Side-chain edits in a minibinder against a GNAT family acetyltransferase

The target was a GNAT family acetyltransferase from Lachnospiraceae.

Target sequence: MIATPGLSINFLKKENYTGSHAGSRYYLSSADDKIKVCIYPEPWCFEATPDDDKIWNEFPLSPEGLEDAIEWIDSSVSKTKKA

Starting minibinder sequence: MSILERFKRIAKKTIIKLKKLFKKAKSKKIKNLILQAIDQAKSYEKDFQIIVSMTSSKKLIRLNFREGTRNMRRDVRLLKLQVKNQ

Predicted complex (target, then binder):
């Protein structure tokens, strides 16, 4: 289970959140009243990762949606290309 | 000083700050957040070493340097607040 210090809806309204978990990286942002969440492989940063290597999802911009986004990250980290 | 040595120095300073915060933290939840931030800093350092060995592109190196240091700085800032407010 990922630990996300300081991650909240209020945080995402102001800036993006990136992190690393179980050999994968994740990126969260907010747009259009949604949480936009991405999982991608190490070692490259989000901007340098090819679009074909990014796996996207979205959830409502709410505390419940953020919990769902975190659960999605936890369940999906095995889907990124690690080699 | 090379860019790799600069990154390693920032990661080392980050881990030192996080270890100081760990000593001040009282709750198991906050202690666990700090331990995971330490693991993330080590992961960013490992990744940056790989990146520098894989490319000579100044742009790619700078992008990865910026994101890694930004993340480590963010974690220290936010965890300092959580420890202070415990």
């Amino acid at each position: 289970m990922i630990a996300t210090p300081g991650l909240s809806i209020n945080f995402l309204k102001k800036e993006n959140y990136t992190g690393s978990h179980a050999g994968s990286r994740y990126y969260l942002s907010s747009a259009d009243d949604k949480i936009k969440v991405c999982i991608y492989p190490e070692p490259w940063c989000f901007e340098a990762t090819p679009d074909d290597d990014k796996i996207w999802n979205e959830f409502p911009l709410s505390p419940e949606g953020l919990e769902d986004a975190i659960e999605w990250i936890d369940s999906s980290v095995s889907k990124t290309k690690k080699a | 000083m090379s860019i790799l040595e600069r990154f390693k120095r920032i990661a080392k300073k980050t881990i030192i700050k996080l270890k100081k915060l760990f000593k001040k933290a009282k709750s198991k939840k906050i202690k666990n957040l700090i331990l995971q931030a330490i693991d993330q800093a080590k992961s960013y350092e490992k990744d940056f070493q790989i990146i520098v060995s894989m490319t000579s592109s100044k742009k790619l190196i700078r992008l990865n340097f910026r994101e890694g240091t930004r993340n480590m700085r963010r974690d220290v800032r936010l965890l300092k607040l959580q420890v202070k407010n415990q």

All structures and binding effects described here were predicted by a model, and experiments might show something different.

The first variant, T55M, ranked worse than the starting sequence, which remained the working design. T55, in the loop between binder helices 2 and 3, had rested against target W44, whereas methionine found no steady contact with the target. Methionine often pairs well with aromatic rings, but the shorter threonine apparently suited this spot better.

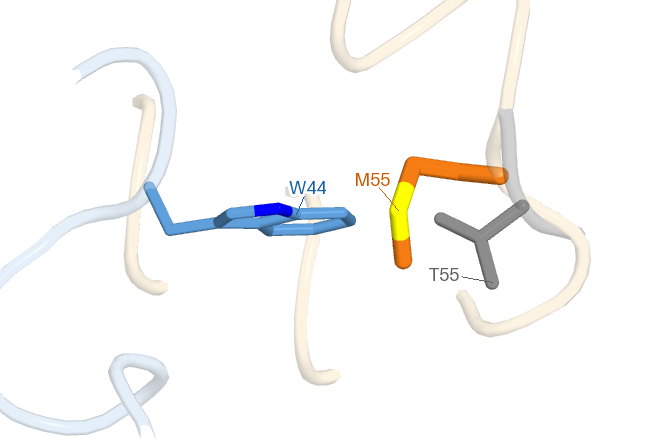
T55M beside target W44, with the old side chain in gray, the new one in orange and the target residue in blue. In every panel, a dashed line is a polar contact in that particular model; the text counts only contacts that most of the models share.

Y44F was predicted to be beneficial. On binder helix 2, both tyrosine and phenylalanine lay against target R25, so that contact needed no hydroxyl group. Elsewhere, binder L33 gained contact with target T4, binder D75 replaced L78 against target P5, and binder Q36 moved its hydrogen bond from the backbone of target A3 to that of S20. Removing the hydroxyl may have spared the cost of burying a polar group without a partner. Y44F was carried forward into the working design.

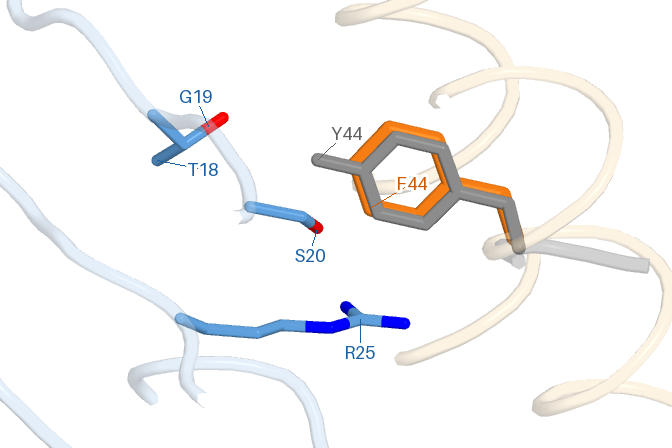
Y44F with target T18, G19, S20 and R25.

For K46R, the predicted effect was neutral. Lysine at this helix 2 position formed a salt bridge with target E42, and arginine did the same. Either positive side chain seemed adequate, and the working design kept its lysine.

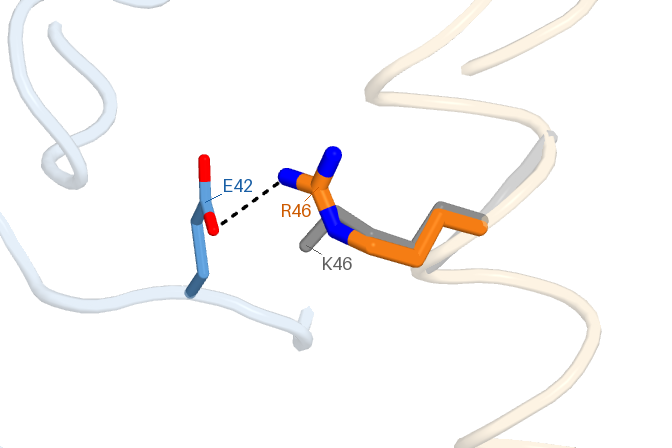
K46R beside target E42.

Predicted binding was weaker with D75S. The aspartate on binder helix 3 had leaned against target P5, which the smaller serine hardly reached. Binder N71 also lost a hydrogen bond to target T18, and binder R77 its salt bridge with target E15. New hydrogen bonds formed elsewhere, but the losses suggested that aspartate helped seat this stretch of the helix.

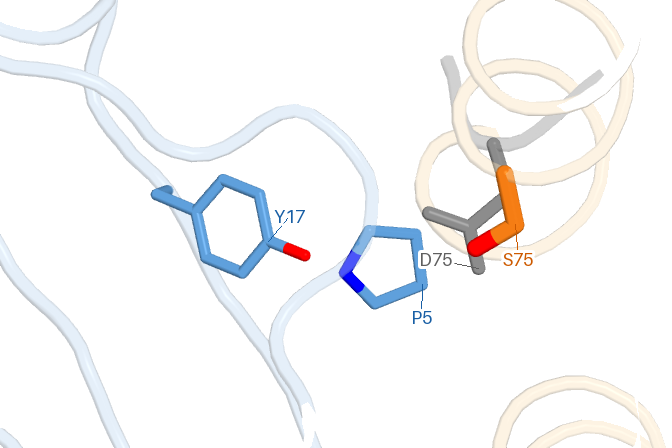
D75S with target P5 and Y17.

The Q40A variant ranked far worse than the working design. From binder helix 2, glutamine had made a hydrogen bond to the backbone of target S20, while alanine only grazed that residue. Binder Q36 lost its own bond to the S20 backbone as well. A methyl group was probably too short to span the gap to this target strand.

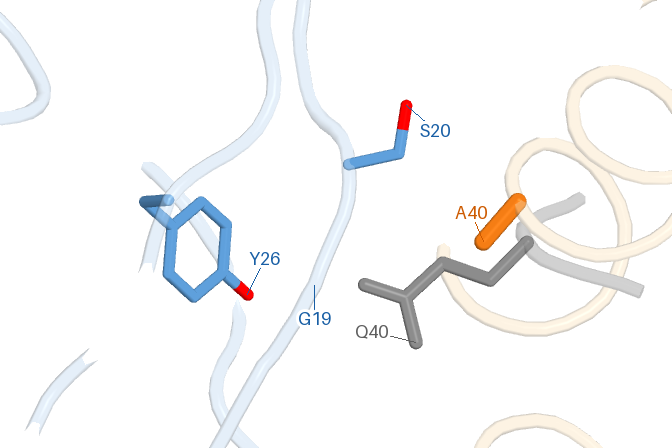
Q40A with target G19, S20 and Y26.

I51K had a strongly negative predicted effect. The isoleucine on binder helix 2 had provided a nonpolar surface for target loop residues P43 and W44. Lysine still touched both and added a hydrogen bond to the P43 backbone, but it brought a positive charge near target R25, and binder L33 lost contact with target A3 and T4. Repulsion and the loss of a compact, branched side chain could both have contributed.

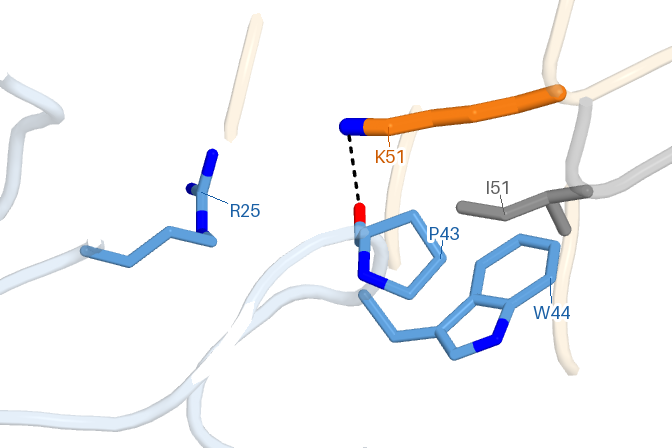
I51K with target R25, P43 and W44.

A37D was predicted to be deleterious. This helix 2 position made only marginal contact with target P5 before and after the edit, so its direct contacts did not explain the result. Nearby, binder L33 lost contact with target T4 and P5. One possibility was that a carboxylate, which favors being surrounded by water, disturbed this largely nonpolar corner of the interface.

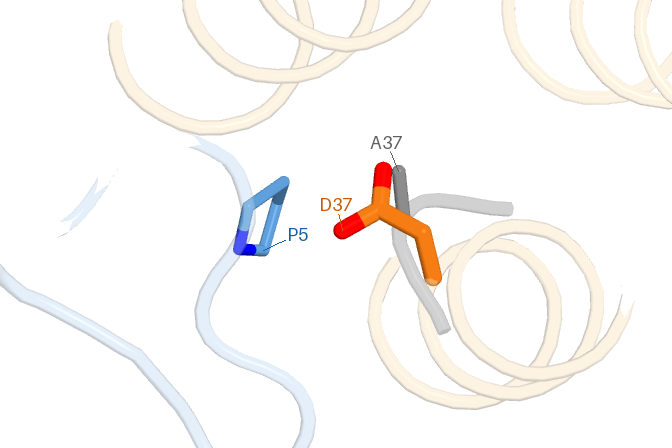
A37D near target P5.

With I51R, predicted binding was much weaker. Arginine preserved the contacts that isoleucine had made with target P43 and W44, and added both a hydrogen bond to the P43 backbone and a salt bridge with target E42. Like lysine, however, it placed a long, positive side chain close to target R25. The added polar interactions apparently could not make up for replacing isoleucine.

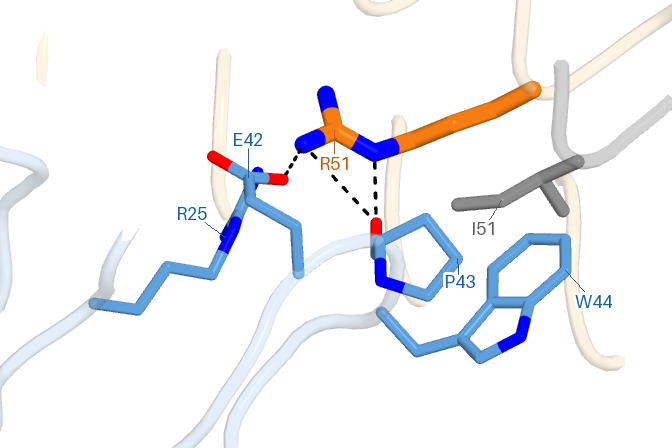
I51R with target R25, E42, P43 and W44.

R74K ranked worse. On binder helix 3, lysine reproduced arginine's contacts with target F11 and Y17 and its hydrogen bond to the backbone of target T18, although neighboring binder D75 lost contact with target P5. The flat guanidinium group of arginine may have suited the aromatic surroundings better than the small amino group of lysine, despite their equal charge.

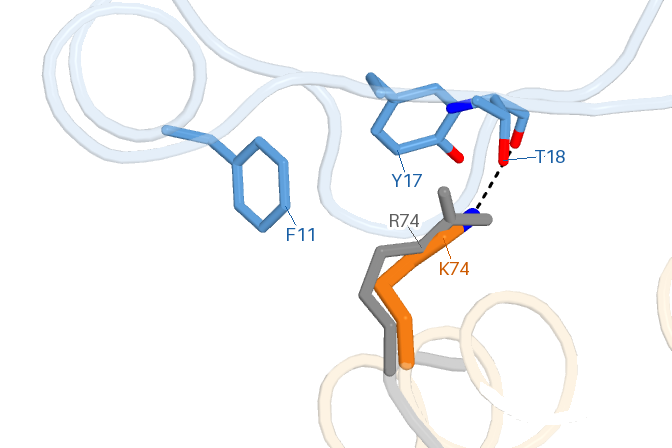
R74K with target F11, Y17 and T18.

The predicted effect of D47Y was strongly negative. Aspartate on binder helix 2 had formed a salt bridge with target R25 while lying against target P43 and the similarly charged E42. Tyrosine touched all these residues, reached target S20 and made a hydrogen bond to E42, but could not supply the salt bridge. A small negative group seemed more valuable here than a broader contact surface.

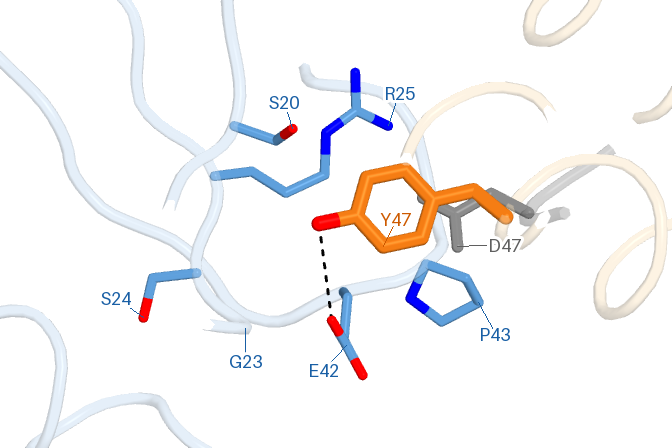
D47Y with nearby target residues, including S20, R25, E42 and P43.

I51M was predicted to be highly deleterious. Methionine retained the contacts with target P43 and W44, and the binder gained others around target G19 and S20, so the contacts alone offered no explanation. Because methionine is uncharged, repulsion from target R25 could not account for all the results at binder position 51. Lysine, arginine and methionine are all long and flexible, which pointed to isoleucine's compact, β-branched shape as the likely requirement.

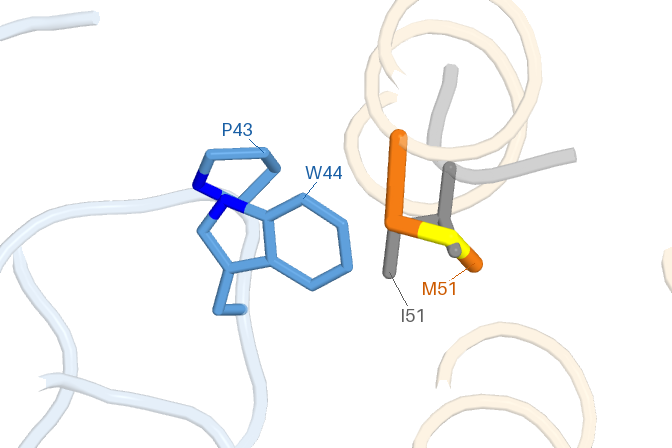
I51M beside target P43 and W44.

Q40D ranked far worse. The hydrogen bond from binder Q40 to the backbone of target S20 disappeared, leaving aspartate scarcely in touch with that residue. Aspartate is polar but one methylene group shorter than glutamine, so, as with alanine, insufficient reach was a plausible cause.

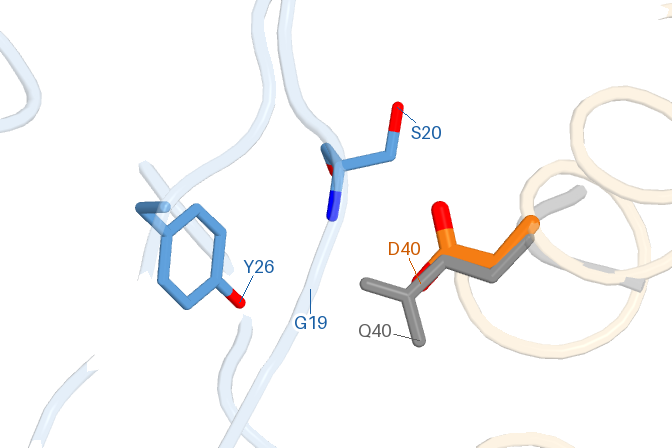
Q40D with target G19, S20 and Y26.

Predicted binding was essentially unchanged by N71D. Asparagine on binder helix 3 had made hydrogen bonds to both the side chain and the backbone of target T18. Aspartate stayed against T18 and kept the side-chain bond, but lost the backbone one. Gains elsewhere, including a hydrogen bond from binder S43 to target S20, may have compensated. The working design retained N71.

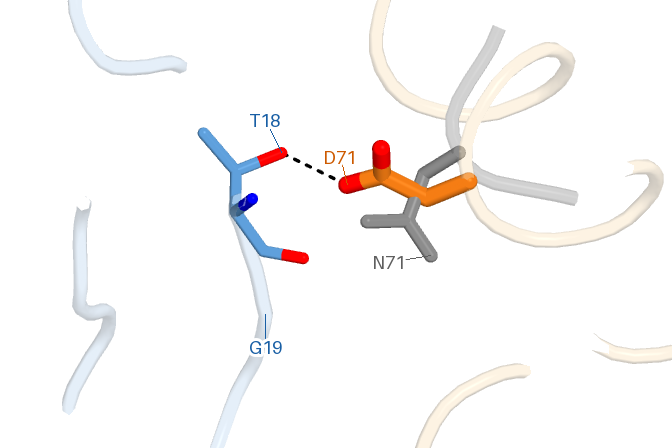
N71D beside target T18 and G19.

E67L made predicted binding much weaker. Glutamate on binder helix 3 had formed a salt bridge with target R25, accepted a hydrogen bond from the backbone of target F46 and touched target C45. Of these, leucine kept only the C45 contact. Its nonpolar bulk may have fitted poorly among the polar groups that glutamate had engaged.

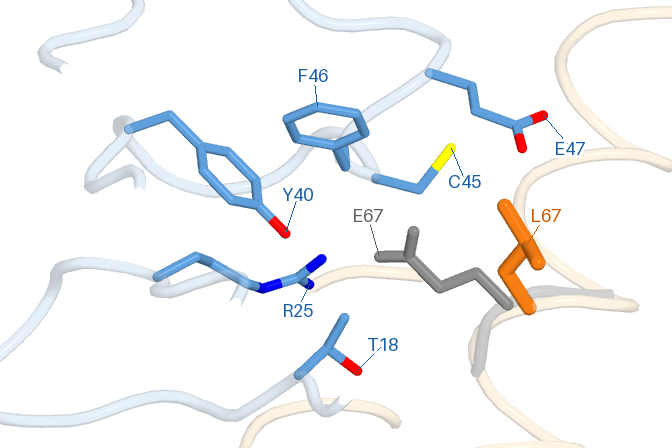
E67L with target T18, R25, Y40, C45, F46 and E47.

Q40E was predicted to be neutral and was not carried forward. Glutamate lost the hydrogen bond to the backbone of target S20 and only brushed target G19, S20 and Y26, while binder S43 gained a hydrogen bond to S20. Neither the missing backbone bond nor a negative charge was therefore enough to explain the earlier results at binder position 40. Length seemed the better explanation, since glutamate matches glutamine's reach and alanine and aspartate do not.

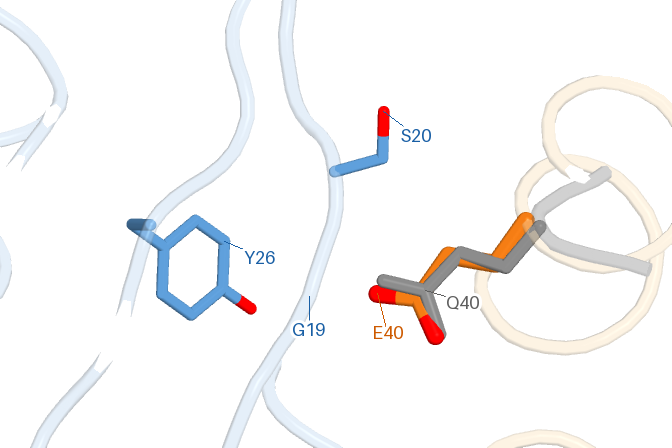
Q40E with target G19, S20 and Y26.

The E67V variant ranked about level with the working design, which kept E67. Like leucine, valine touched target C45 and gave up the polar interactions with target R25 and F46, so these were not indispensable. This time, however, binder S43 formed a hydrogen bond with target R25 and binder R70 a salt bridge with target E47, although binder N71 and R74 lost their bonds to the target T18 backbone. The smaller valine may have permitted a compensating rearrangement that leucine did not.

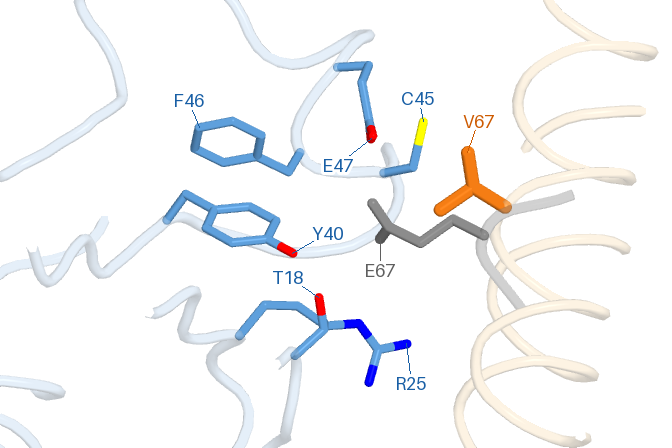
E67V with target T18, R25, Y40, C45, F46 and E47.

L78F had a positive predicted effect. In the working design, this leucine on helix 3 had contacted target G6 and F11; phenylalanine instead lay against target P5 and G6. Binder Q40 and E67 gained contacts with target G19 and T18, respectively, while the salt bridge from binder R77 to target E15 was lost. A flat aromatic ring can fit well against proline and the exposed backbone of glycine, which may explain the gain. L78F joined Y44F in the working design.

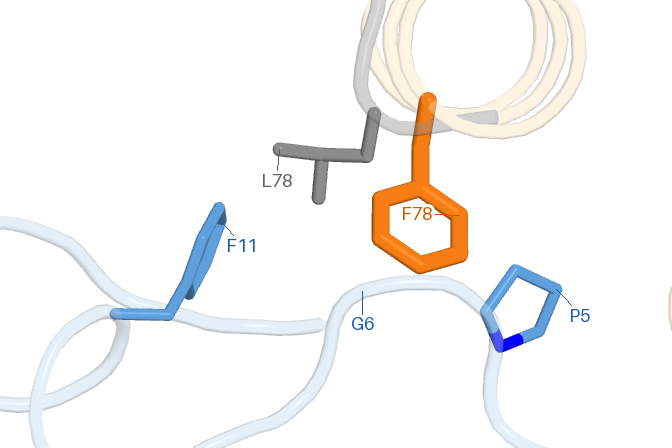
L78F with target P5, G6 and F11.

D47M ranked far worse than the updated working design. Methionine remained in contact with target R25, E42 and P43, but the salt bridge to R25 was gone, as was the hydrogen bond from binder Q36 to the target S20 backbone. Together with D47Y, this suggested that binder position 47 needed aspartate's charge, its small size or both, even with target E42 close by.

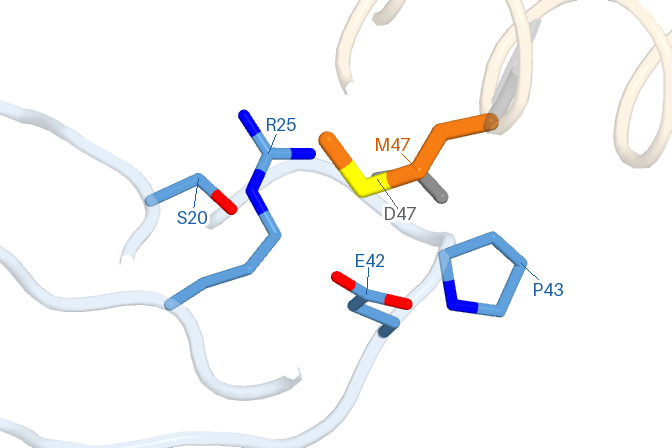
D47M with target S20, R25, E42 and P43.

The best design overall was Y44F/L78F. It ranked far better than the starting minibinder, and its interface was predicted with confidence.

Final sequence: MSILERFKRIAKKTIIKLKKLFKKAKSKKIKNLILQAIDQAKSFEKDFQIIVSMTSSKKLIRLNFREGTRNMRRDVRFLKLQVKNQ

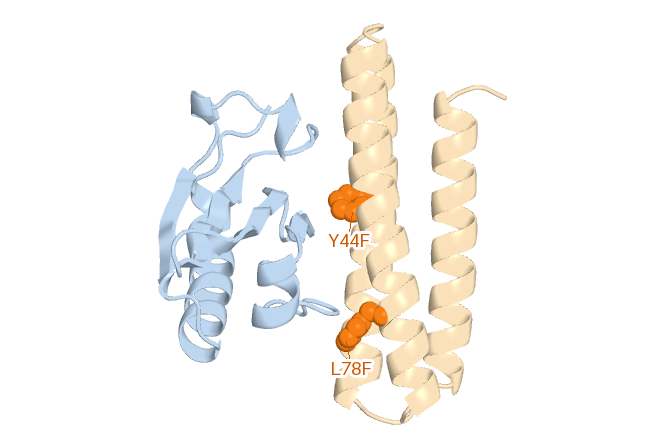
The final complex, with the target in pale blue, the binder in pale orange and the side chains changed by Y44F/L78F as orange spheres.

Against this target, the predictions favored a binder that covered two loops with well-fitted, mostly nonpolar side chains and met the strands with polar ones. At the target loop containing P43 and W44, they preferred isoleucine at binder position 51 and threonine at 55, alongside the untested binder residues I50, M54 and L60. At the target loop containing P5 and G6, they preferred phenylalanine to leucine at binder position 78 and aspartate to serine at 75. Target R25 was best served by aspartate at binder position 47 and phenylalanine at 44. Elsewhere along the strands, the favored binder residues were glutamine or the equally long glutamate at 40, asparagine or aspartate at 71, and arginine at 74. Either lysine or arginine at binder position 46 could pair with target E42, and position 67 accepted glutamate or valine.

The changes to avoid in the binder, according to the predictions, were short side chains at 40, large uncharged ones at 47, long flexible ones at 51 and leucine at 67. Smaller but clear penalties came with aspartate at 37, methionine at 55, lysine at 74 and serine at 75. Overall, the predictions favored a suitable length, shape and charge at each position over simply adding contacts.